Side-chain changes in a nanobody designed against a bacterial amidase

The target was a family 2 N-acetylmuramoyl-L-alanine amidase from Paenibacillaceae.

Target sequence: MKLVDLRGKLPIHKTKRYKTRRLTDIRSIAIHHSLTLTGSPEAFATYHVSTNGWPGIAYAFVVQRDGTVYKCWDPEIVTYHVGNSNKHSLGICLVGDFRSQQPTPEQYQATIELVRQLRSVIPTAQQIKGHSEYPGYSWKACPVINMNKFRDDLDQISERDEGMNASEKAAFEALERKVTSLENSKNILKKGLQEQGSTIKKQSARIAELERMHYMEVPSWAKTAVNEALAAGLIDTPSGSSYDFYRLIAVLYRAGMIKKGDV

Starting nanobody, numbered sequentially rather than by an antibody scheme: EVQLVESGGGVVQPGRSLRLSCAASGFDFEQFIMHWVRQAPGKGLEWIGWIRVDGLTKYNPSLKSLVTISRDDSTNTLYLQMNSLRAEDTAIYYCARAEYDHFQVYLDYWGKGTLVTVSS

Predicted complex (target, then binder):
């Protein structure tokens, strides 16, 4: 399937944000249709934000009629797509009005592949349900596809995997090694990111310290000298200068060099 | 189960004000747009207005100057403030939950209503 990542690239509400959850809180995957003949993640996000006042698009994934899969949110984001079941359900929306048309073959196949991938990453997401199969929604015409057949089609490839030959077994073992290598790389990168975060915090604190020394209030030991220099018209902005500036003004004052009209 | 219970109705004199409440339970109230709708005796349903989850309101233009909708998400309560009541404001007042299905709005749960009678 073709996956296009739109996370962080879609319209969002100015102040409202979706809540988060653990991946293990996801118990089901909800299948929707857009109830429109055409659509896009951008159009749905605009409607959900501007018309409904929601934090953003209500679906984690959108499957276009050509089979392109758009990722709109991480699965940990709780979106508003099935009411009281939102906390435990991940939403997938197929573009279409399936009261009057069918999913395209590309769209249907891409959705099957997407759901298989999500189930492998989120083992707790065991139930695959249409919107109308959720509590309180039996009246809804959504997604208006044969969900029993969809669930049967999901499981067909799992039955084929039981009969691996020697070549297939070798490929499976190679894939397992690659997954282990990727997990190790992920852990190394995670540790490096944590170390960079600590370094950034130290650097930010140092920058703030340096800025304080260059943009300070008039210190008590320089107030008299600065006030006299201001009254004499030699300076016009007494606060927000550096420590060295105030030291110099104080030295000039002690030396008797600050006098009105002395320009 | 989803429940909506209106209250605050009764008999009131013309020109007076009245505040109706709608207690919501059985769902995450803060996630839903809520509506007020009324039905005068012998007439059809008349939409009063809605309030979004972000607090933005919209009203029936014929009622806009007379009503204010507010919500309190901490108590799961929807409010309708009505001012300068007239005899034609006599009706059963309903709160309803909006369900958003893609680009259409369905009022999927309704309260039983509260009767407001404006009578001298």
């Amino acid at each position: 399937m073709k996956l296009v990542d739109l996370r962080g690239k879609l319209p969002i509400h100015k102040t409202k944000r979706y809540k988060t959850r653990r991946l293990t809180d996801i118990r089901s995957i909800a299948i929707h249709h857009s109830l429109t003949l055409t659509g896009s993640p951008e159009a749905f996000a605009t409607y959900h934000v501007s018309t409904n006042g929601w934090p953003g698009i209500a679906y984690a994934f959108v499957v276009q009629r050509d089979g392109t899969v758009y990722k709109c949110w991480d699965p940990e984001i709780v979106t508003y797509h099935v009411g009281n079941s939102n906390k435990h359900s991940l939403g997938i929306c197929l573009v279409g009005d399936f009261r009057s048309q069918q999913p395209t073959p590309e769209q249907y196949q891409a959705t099957i592949e997407l759901v298989r991938q999500l189930r492998s990453v989120i083992p707790t997401a065991q139930q695959i349900k249409g919107h109308s199969e959720y509590p309180g929604y039996s009246w809804k015409a959504c997604p208006v596809i044969n969900m029993n057949k969809f669930r049967d089609d999901l499981d067909q490839i799992s039955e084929r995997d039981e009969g691996m030959n020697a070549s297939e077994k070798a490929a499976f073992e190679a894939l397992e090694r690659k997954v282990t290598s990727l997990e190790n790389s992920k852990n190394i990168l995670k540790k490096g990111l944590q170390e960079q975060g600590s370094t950034i915090k130290k650097q930010s604190a140092r920058i703030a310290e340096l800025e304080r020394m260059h943009y300070m209030e008039v210190p008590s030991w320089a107030k008299t000298a600065v006030n006299e220099a201001l009254a004499a018209g030699l300076i016009d902005t007494p606060s927000g200068s550096s420590y060295d500036f105030y030291r110099l003004i104080a030295v000039l004052y002690r030396a008797g060099m600050i006098k009105k009209g002395d320009v | 189960e989803v429940q909506l219970v209106e209250s605050g109705g009764g008999v009131v004199q013309p020109g007076r004000s009245l505040r109706l409440s709608c207690a919501a339970s059985g769902f995450d109230f803060e996630q839903f747009i809520m509506h007020w709708v009324r039905q005068a005796p012998g007439k059809g349903l008349e939409w009063i207005g809605w309030i979004r989850v972000d607090g933005l309101t919209k009203y029936n233009p014929s009622l806009k100057s007379l009503v204010t909708i507010s919500r309190d998400d901490s108590t799961n309560t929807l409010y309708l403030q009505m001012n300068s009541l007239r005899a034609e404001d006599t009706a059963i007042y309903y709160c309803a939950r909006a369900e958003y299905d893609h680009f259409q709005v369905y009022l999927d749960y309704w309260g039983k209503g509260t009767l407001v009678t404006v009578s001298s």

All structures and binding outcomes came from prediction, and none was measured.

Trial 1. Changing binder glutamate 99 to arginine and aspartate 101 to serine, both in CDR3, made binding far less likely, by the model. Both acids had formed salt bridges with target Lys140, and Glu99 had hydrogen-bonded to target Tyr137. The variant could not be placed reliably, perhaps because a positive charge had replaced two negative ones near the lysine.

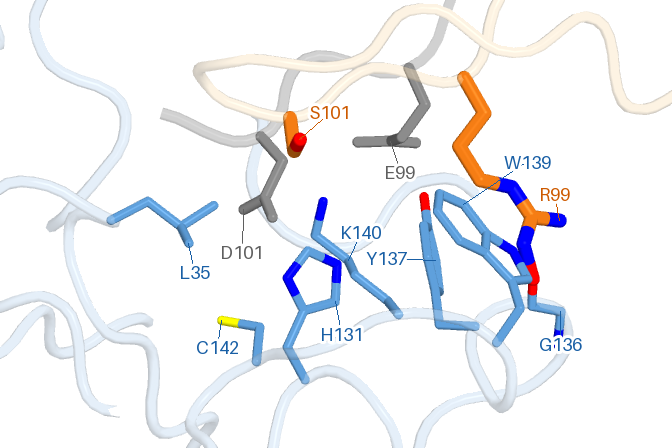
Glutamate 99 to arginine and aspartate 101 to serine near target Tyr137 and Lys140, with old side chains gray, new ones orange and target residues blue. Throughout, dashed lines are the polar contacts of just the one model drawn; only those that persist from model to model count as bonds in the text.

Trial 2. With tyrosine 100 to proline and phenylalanine 103 to proline in CDR3, the nanobody was predicted less likely to bind. Pro100 still touched target Trp54 but exchanged Asn52 for Tyr137, while Pro103 kept target Tyr47 and lost Thr36. Hydrogen bonds to target Thr51 and Tyr137 disappeared elsewhere, suggesting that the stiffer loop fitted poorly.

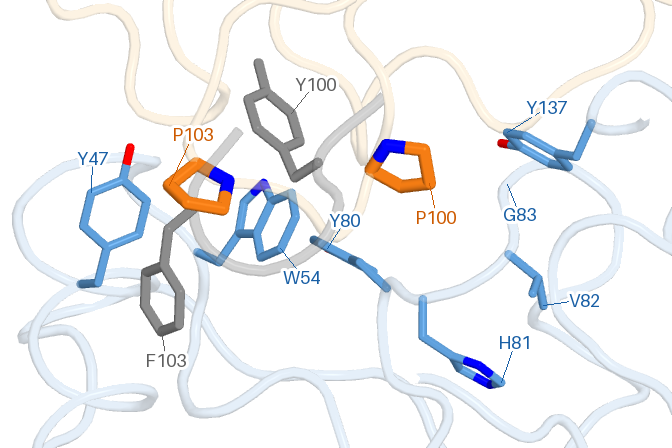
Tyrosine 100 to proline and phenylalanine 103 to proline near target Tyr47, Trp54 and Tyr137.

Trial 3. Phenylalanine 27 to serine in CDR1, with tyrosine 100 to glutamine, raised the modelled likelihood of binding. Ser27 hydrogen-bonded to target Asn84, which the phenylalanine had only grazed, and Gln100 replaced ring packing with hydrogen bonds to target Asn52. Binder Asp101 also gained contacts with target Trp54 and Tyr59. Polar partners may have suited both asparagines, though neither change was tested alone. This design became the template.

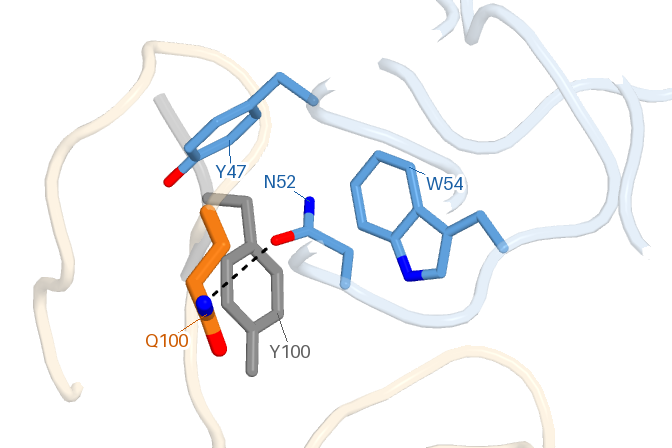
Tyrosine 100 to glutamine beside target Tyr47, Asn52 and Trp54.

Trial 4. Aspartate 28 to proline in CDR1 and glutamate 99 to arginine left the design far less likely to bind than the template, by the model. No dependable pose emerged. The acids had paired with target Lys87 and Lys140, respectively, so lost charge complementarity was a plausible cause.

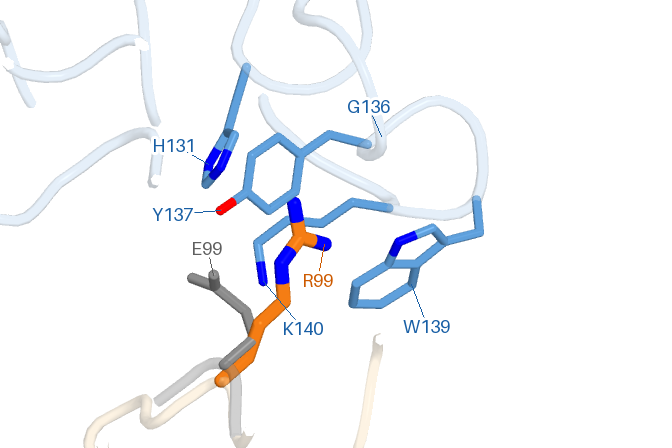
Glutamate 99 to arginine near target Tyr137, Trp139 and Lys140.

Trial 5. After glutamine 31 to valine in CDR1 and tyrosine 106 to methionine in CDR3, binding was predicted to be less likely. Val31 stayed against target Tyr80 and gained a backbone hydrogen bond to Trp54, but lacked the amide that had bonded to target Asn86. Met106 preserved contact with target Trp139. The missing amide may have mattered, as may contacts lost by binder Gln100 and Asp101.

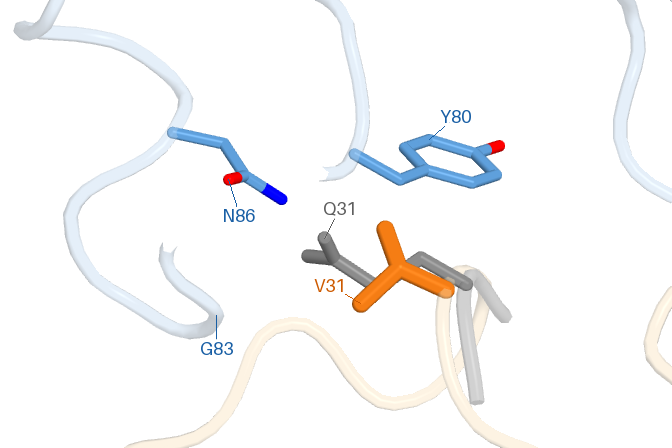
Glutamine 31 to valine beside target Tyr80, Gly83 and Asn86.

Trial 6. Isoleucine 33 to glutamine in CDR1 was combined with glutamate 99 to aspartate, glutamine 100 to tyrosine and glutamine 104 to arginine in CDR3. By the model, this design was more likely to bind, and it became the template. In a shifted pose, Asp99 kept its hydrogen bond to target Tyr137 but lost the salt bridge. Tyr100 lay against target Asn52 and Trp54 and made a backbone hydrogen bond to Lys140. Binder Arg97 took over target Asn84 from Gly26 and Ser27, while Gln33 and Arg104 made no lasting contact. No single change could be credited.

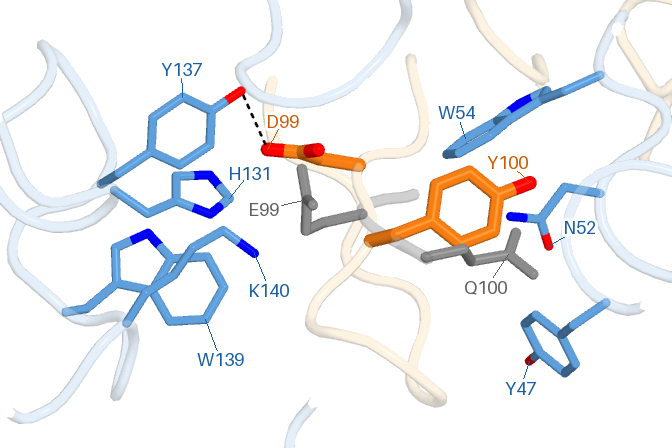
Glutamate 99 to aspartate and glutamine 100 to tyrosine near target Asn52, Trp54, Tyr137 and Lys140.

Trial 7. Glutamate 30 to aspartate in CDR1 and aspartate 99 to leucine lowered the computed likelihood of binding. Asp30 maintained the salt bridge to target Lys19. Leu99 rested against target Tyr137 and Trp139 without the former hydrogen bond, and binder Tyr100 lost its backbone bond to target Lys140. In this loop, the added packing apparently did not offset those losses.

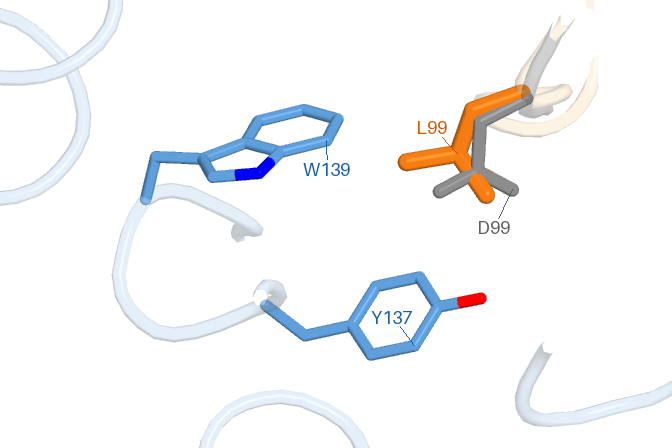
Aspartate 99 to leucine beside target Tyr137 and Trp139.

Trial 8. A variant carrying aspartate 54 to glutamate in CDR2 and phenylalanine 103 to proline was far less likely to bind, by the model, and had no credible placement. Asp54 had hydrogen-bonded to target His13, and Phe103 had covered target Thr36 and Tyr47. The longer acid may have fitted badly, or the missing ring may have been responsible.

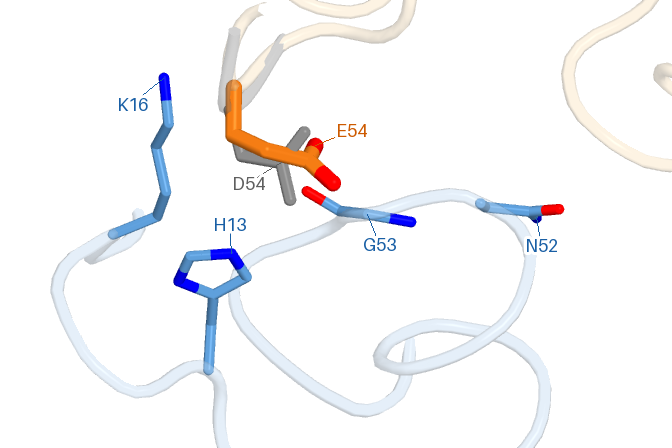
Aspartate 54 to glutamate near target His13, Lys16 and Gly53.

Trial 9. Glutamine 31 to tyrosine and aspartate 54 to methionine made predicted binding far less likely. The original side chains had hydrogen-bonded to target Asn86 and His13, respectively. Bulkier replacements probably disrupted these polar pairings, although there was no trustworthy pose to inspect.

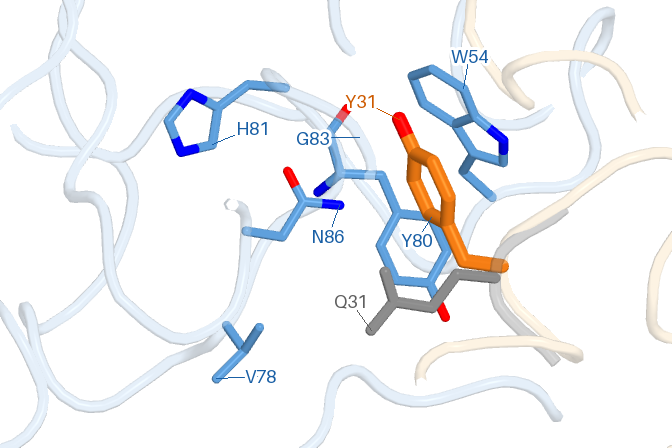
Glutamine 31 to tyrosine near target Tyr80, Gly83 and Asn86.

Trial 10. With glutamate 30 to aspartate and tyrosine 100 to phenylalanine, the modelled likelihood of binding was essentially unchanged, and the template was retained. Asp30 still paired with target Lys19, and Phe100 still met target Asn52 and Trp54. Binder Asp99 traded its hydrogen bond to target Tyr137 for a salt bridge with Lys140. Neither the longer acid at position 30 nor the tyrosine hydroxyl seemed essential.

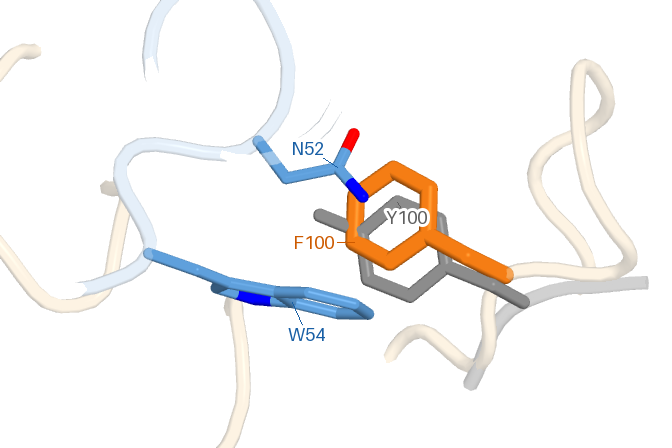
Tyrosine 100 to phenylalanine beside target Asn52 and Trp54.

Trial 11. Aspartate 54 to threonine and aspartate 99 to isoleucine gave a design that the model found far less likely to bind and could not position with confidence. The aspartates had hydrogen-bonded to target His13 and Tyr137, respectively. The neutral, beta-branched replacements may have fitted poorly, but their effects could not be separated.

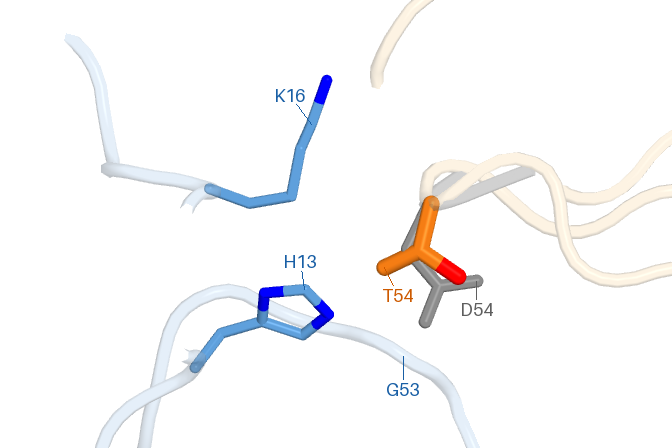
Aspartate 54 to threonine near target His13, Lys16 and Gly53.

Trial 12. Glutamate 30 to arginine was introduced with arginine 97 to leucine, tyrosine 100 to histidine and aspartate 101 to threonine. Binding became far less likely, by the model, and the pose was unresolved. The changes removed the partners of target Lys19, Asn84 and Lys140, and the new Arg30 may have repelled Lys19.

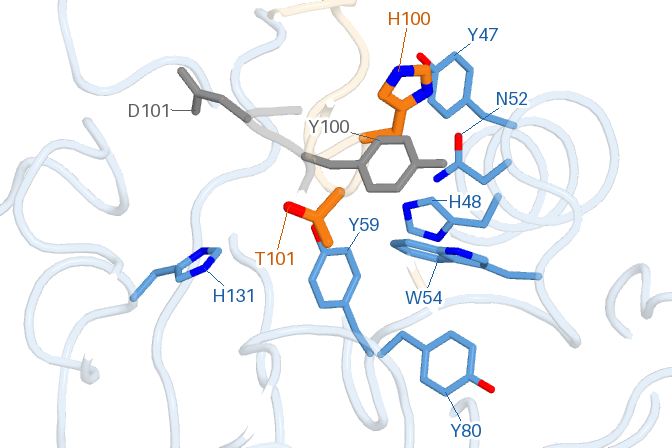
Tyrosine 100 to histidine and aspartate 101 to threonine near target Asn52, Trp54 and His131.

Trial 13. Together, glutamate 30 to arginine, glutamine 31 to aspartate, tyrosine 100 to glycine and aspartate 101 to glycine sharply reduced the predicted likelihood of binding. No reliable complex was found. The acids facing target Lys19 and Lys140 were again absent, as was the ring against target Trp54, and consecutive glycines probably loosened CDR3.

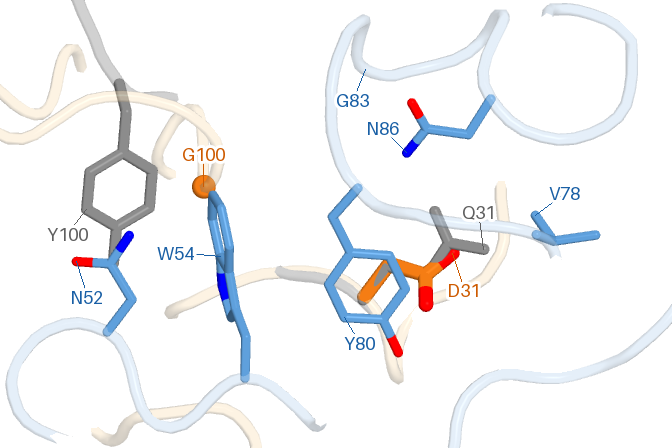
Tyrosine 100 to glycine and glutamine 31 to aspartate near target Asn52, Trp54, Tyr80 and Asn86.

Trial 14. Following arginine 52 to tyrosine in CDR2 and arginine 97 to glycine in CDR3, the model rated binding far less likely and left the placement uncertain. Binder Arg52 had hydrogen-bonded to the backbone of target Ser50 and Thr51, and Arg97 to target Asn84. The replacements presumably could not match these long hydrogen-bond donors.

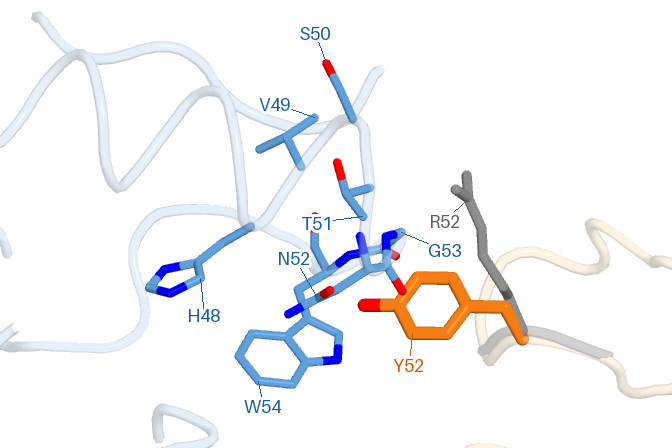
Arginine 52 to tyrosine beside target Ser50, Thr51 and Asn52.

Trial 15. Aspartate 99 to leucine and tyrosine 100 to glutamine made the nanobody more likely to bind, by the model, and both entered the template. The pose shifted, with Leu99 against target Tyr137, Trp139 and Lys140, and Gln100 hydrogen-bonded to target Asn52 and Trp54. Binder Arg97 and Asp101 gained hydrogen bonds to target Tyr137 and His131, respectively, and binder Phe103 reached target Phe44. The contrast with trial 7 suggested that the value of leucine depended on its neighbor at position 100.

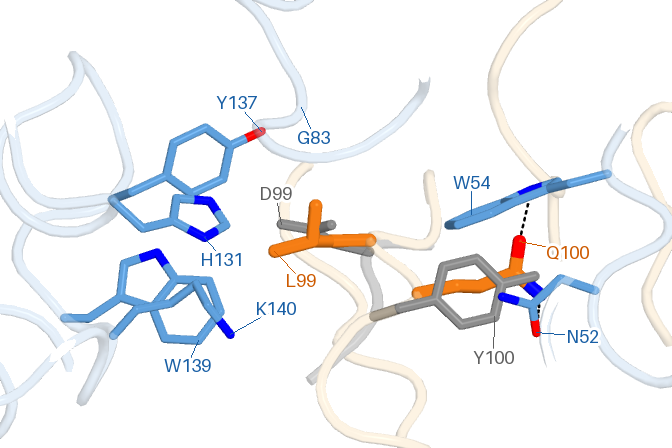
Aspartate 99 to leucine and tyrosine 100 to glutamine near target Asn52, Trp54, Tyr137 and Trp139.

Trial 16. With aspartate 54 to threonine and arginine 104 to alanine, binding was computed to be far less likely, and no convincing pose remained. Removing binder Arg104 should have relieved repulsion from nearby target Arg99. The likelier cause was therefore the loss of Asp54, which had hydrogen-bonded to target His13 and touched Lys16 and Gly53.

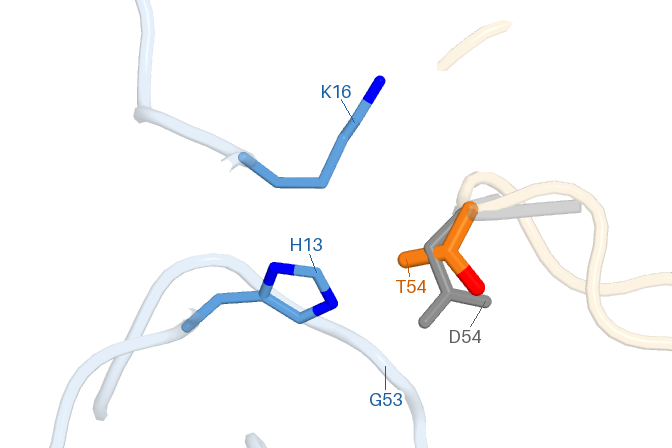
Aspartate 54 to threonine beside target His13, Lys16 and Gly53.

The best design came from trial 15 and was predicted far more likely to bind than the starting nanobody. It carried phenylalanine 27 to serine, isoleucine 33 to glutamine, glutamate 99 to leucine, tyrosine 100 to glutamine and glutamine 104 to arginine.

Final sequence: EVQLVESGGGVVQPGRSLRLSCAASGSDFEQFQMHWVRQAPGKGLEWIGWIRVDGLTKYNPSLKSLVTISRDDSTNTLYLQMNSLRAEDTAIYYCARALQDHFRVYLDYWGKGTLVTVSS

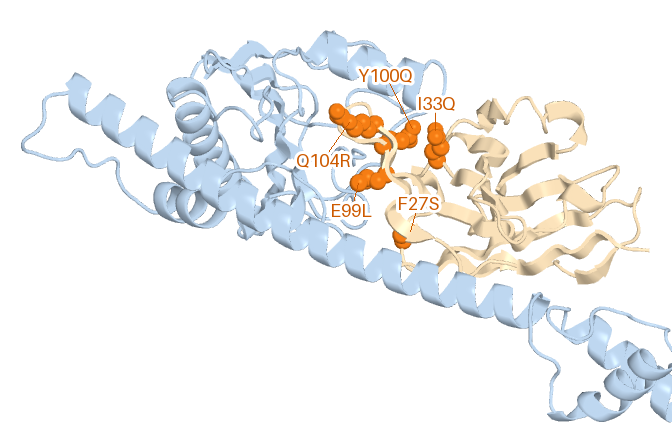
The final complex, with the target pale blue, the binder pale orange and side chains differing from the start as orange spheres.

Overall, the predictions favored binder acids facing the target's lysines and histidines: either acid at position 30 for Lys19, Asp54 for His13 and Lys16, and Asp101 for Lys140 and His131. They also favored hydrogen-bonding side chains, with Gln31 at target Asn86, Arg52 at the backbone of target Ser50 and Thr51, and Arg97 at target Asn84 and Tyr137. The target's aromatic patches were best served by Phe103 against Phe44 and Tyr47, and by Leu99 against Tyr137 and Trp139 when accompanied by Gln100 at target Asn52 and Trp54. Although changes were always tested in groups, the predictions argued against arginine at binder positions 30 or 99, proline or glycine at the CDR3 contacts tested, and every replacement tried for Asp54, even glutamate.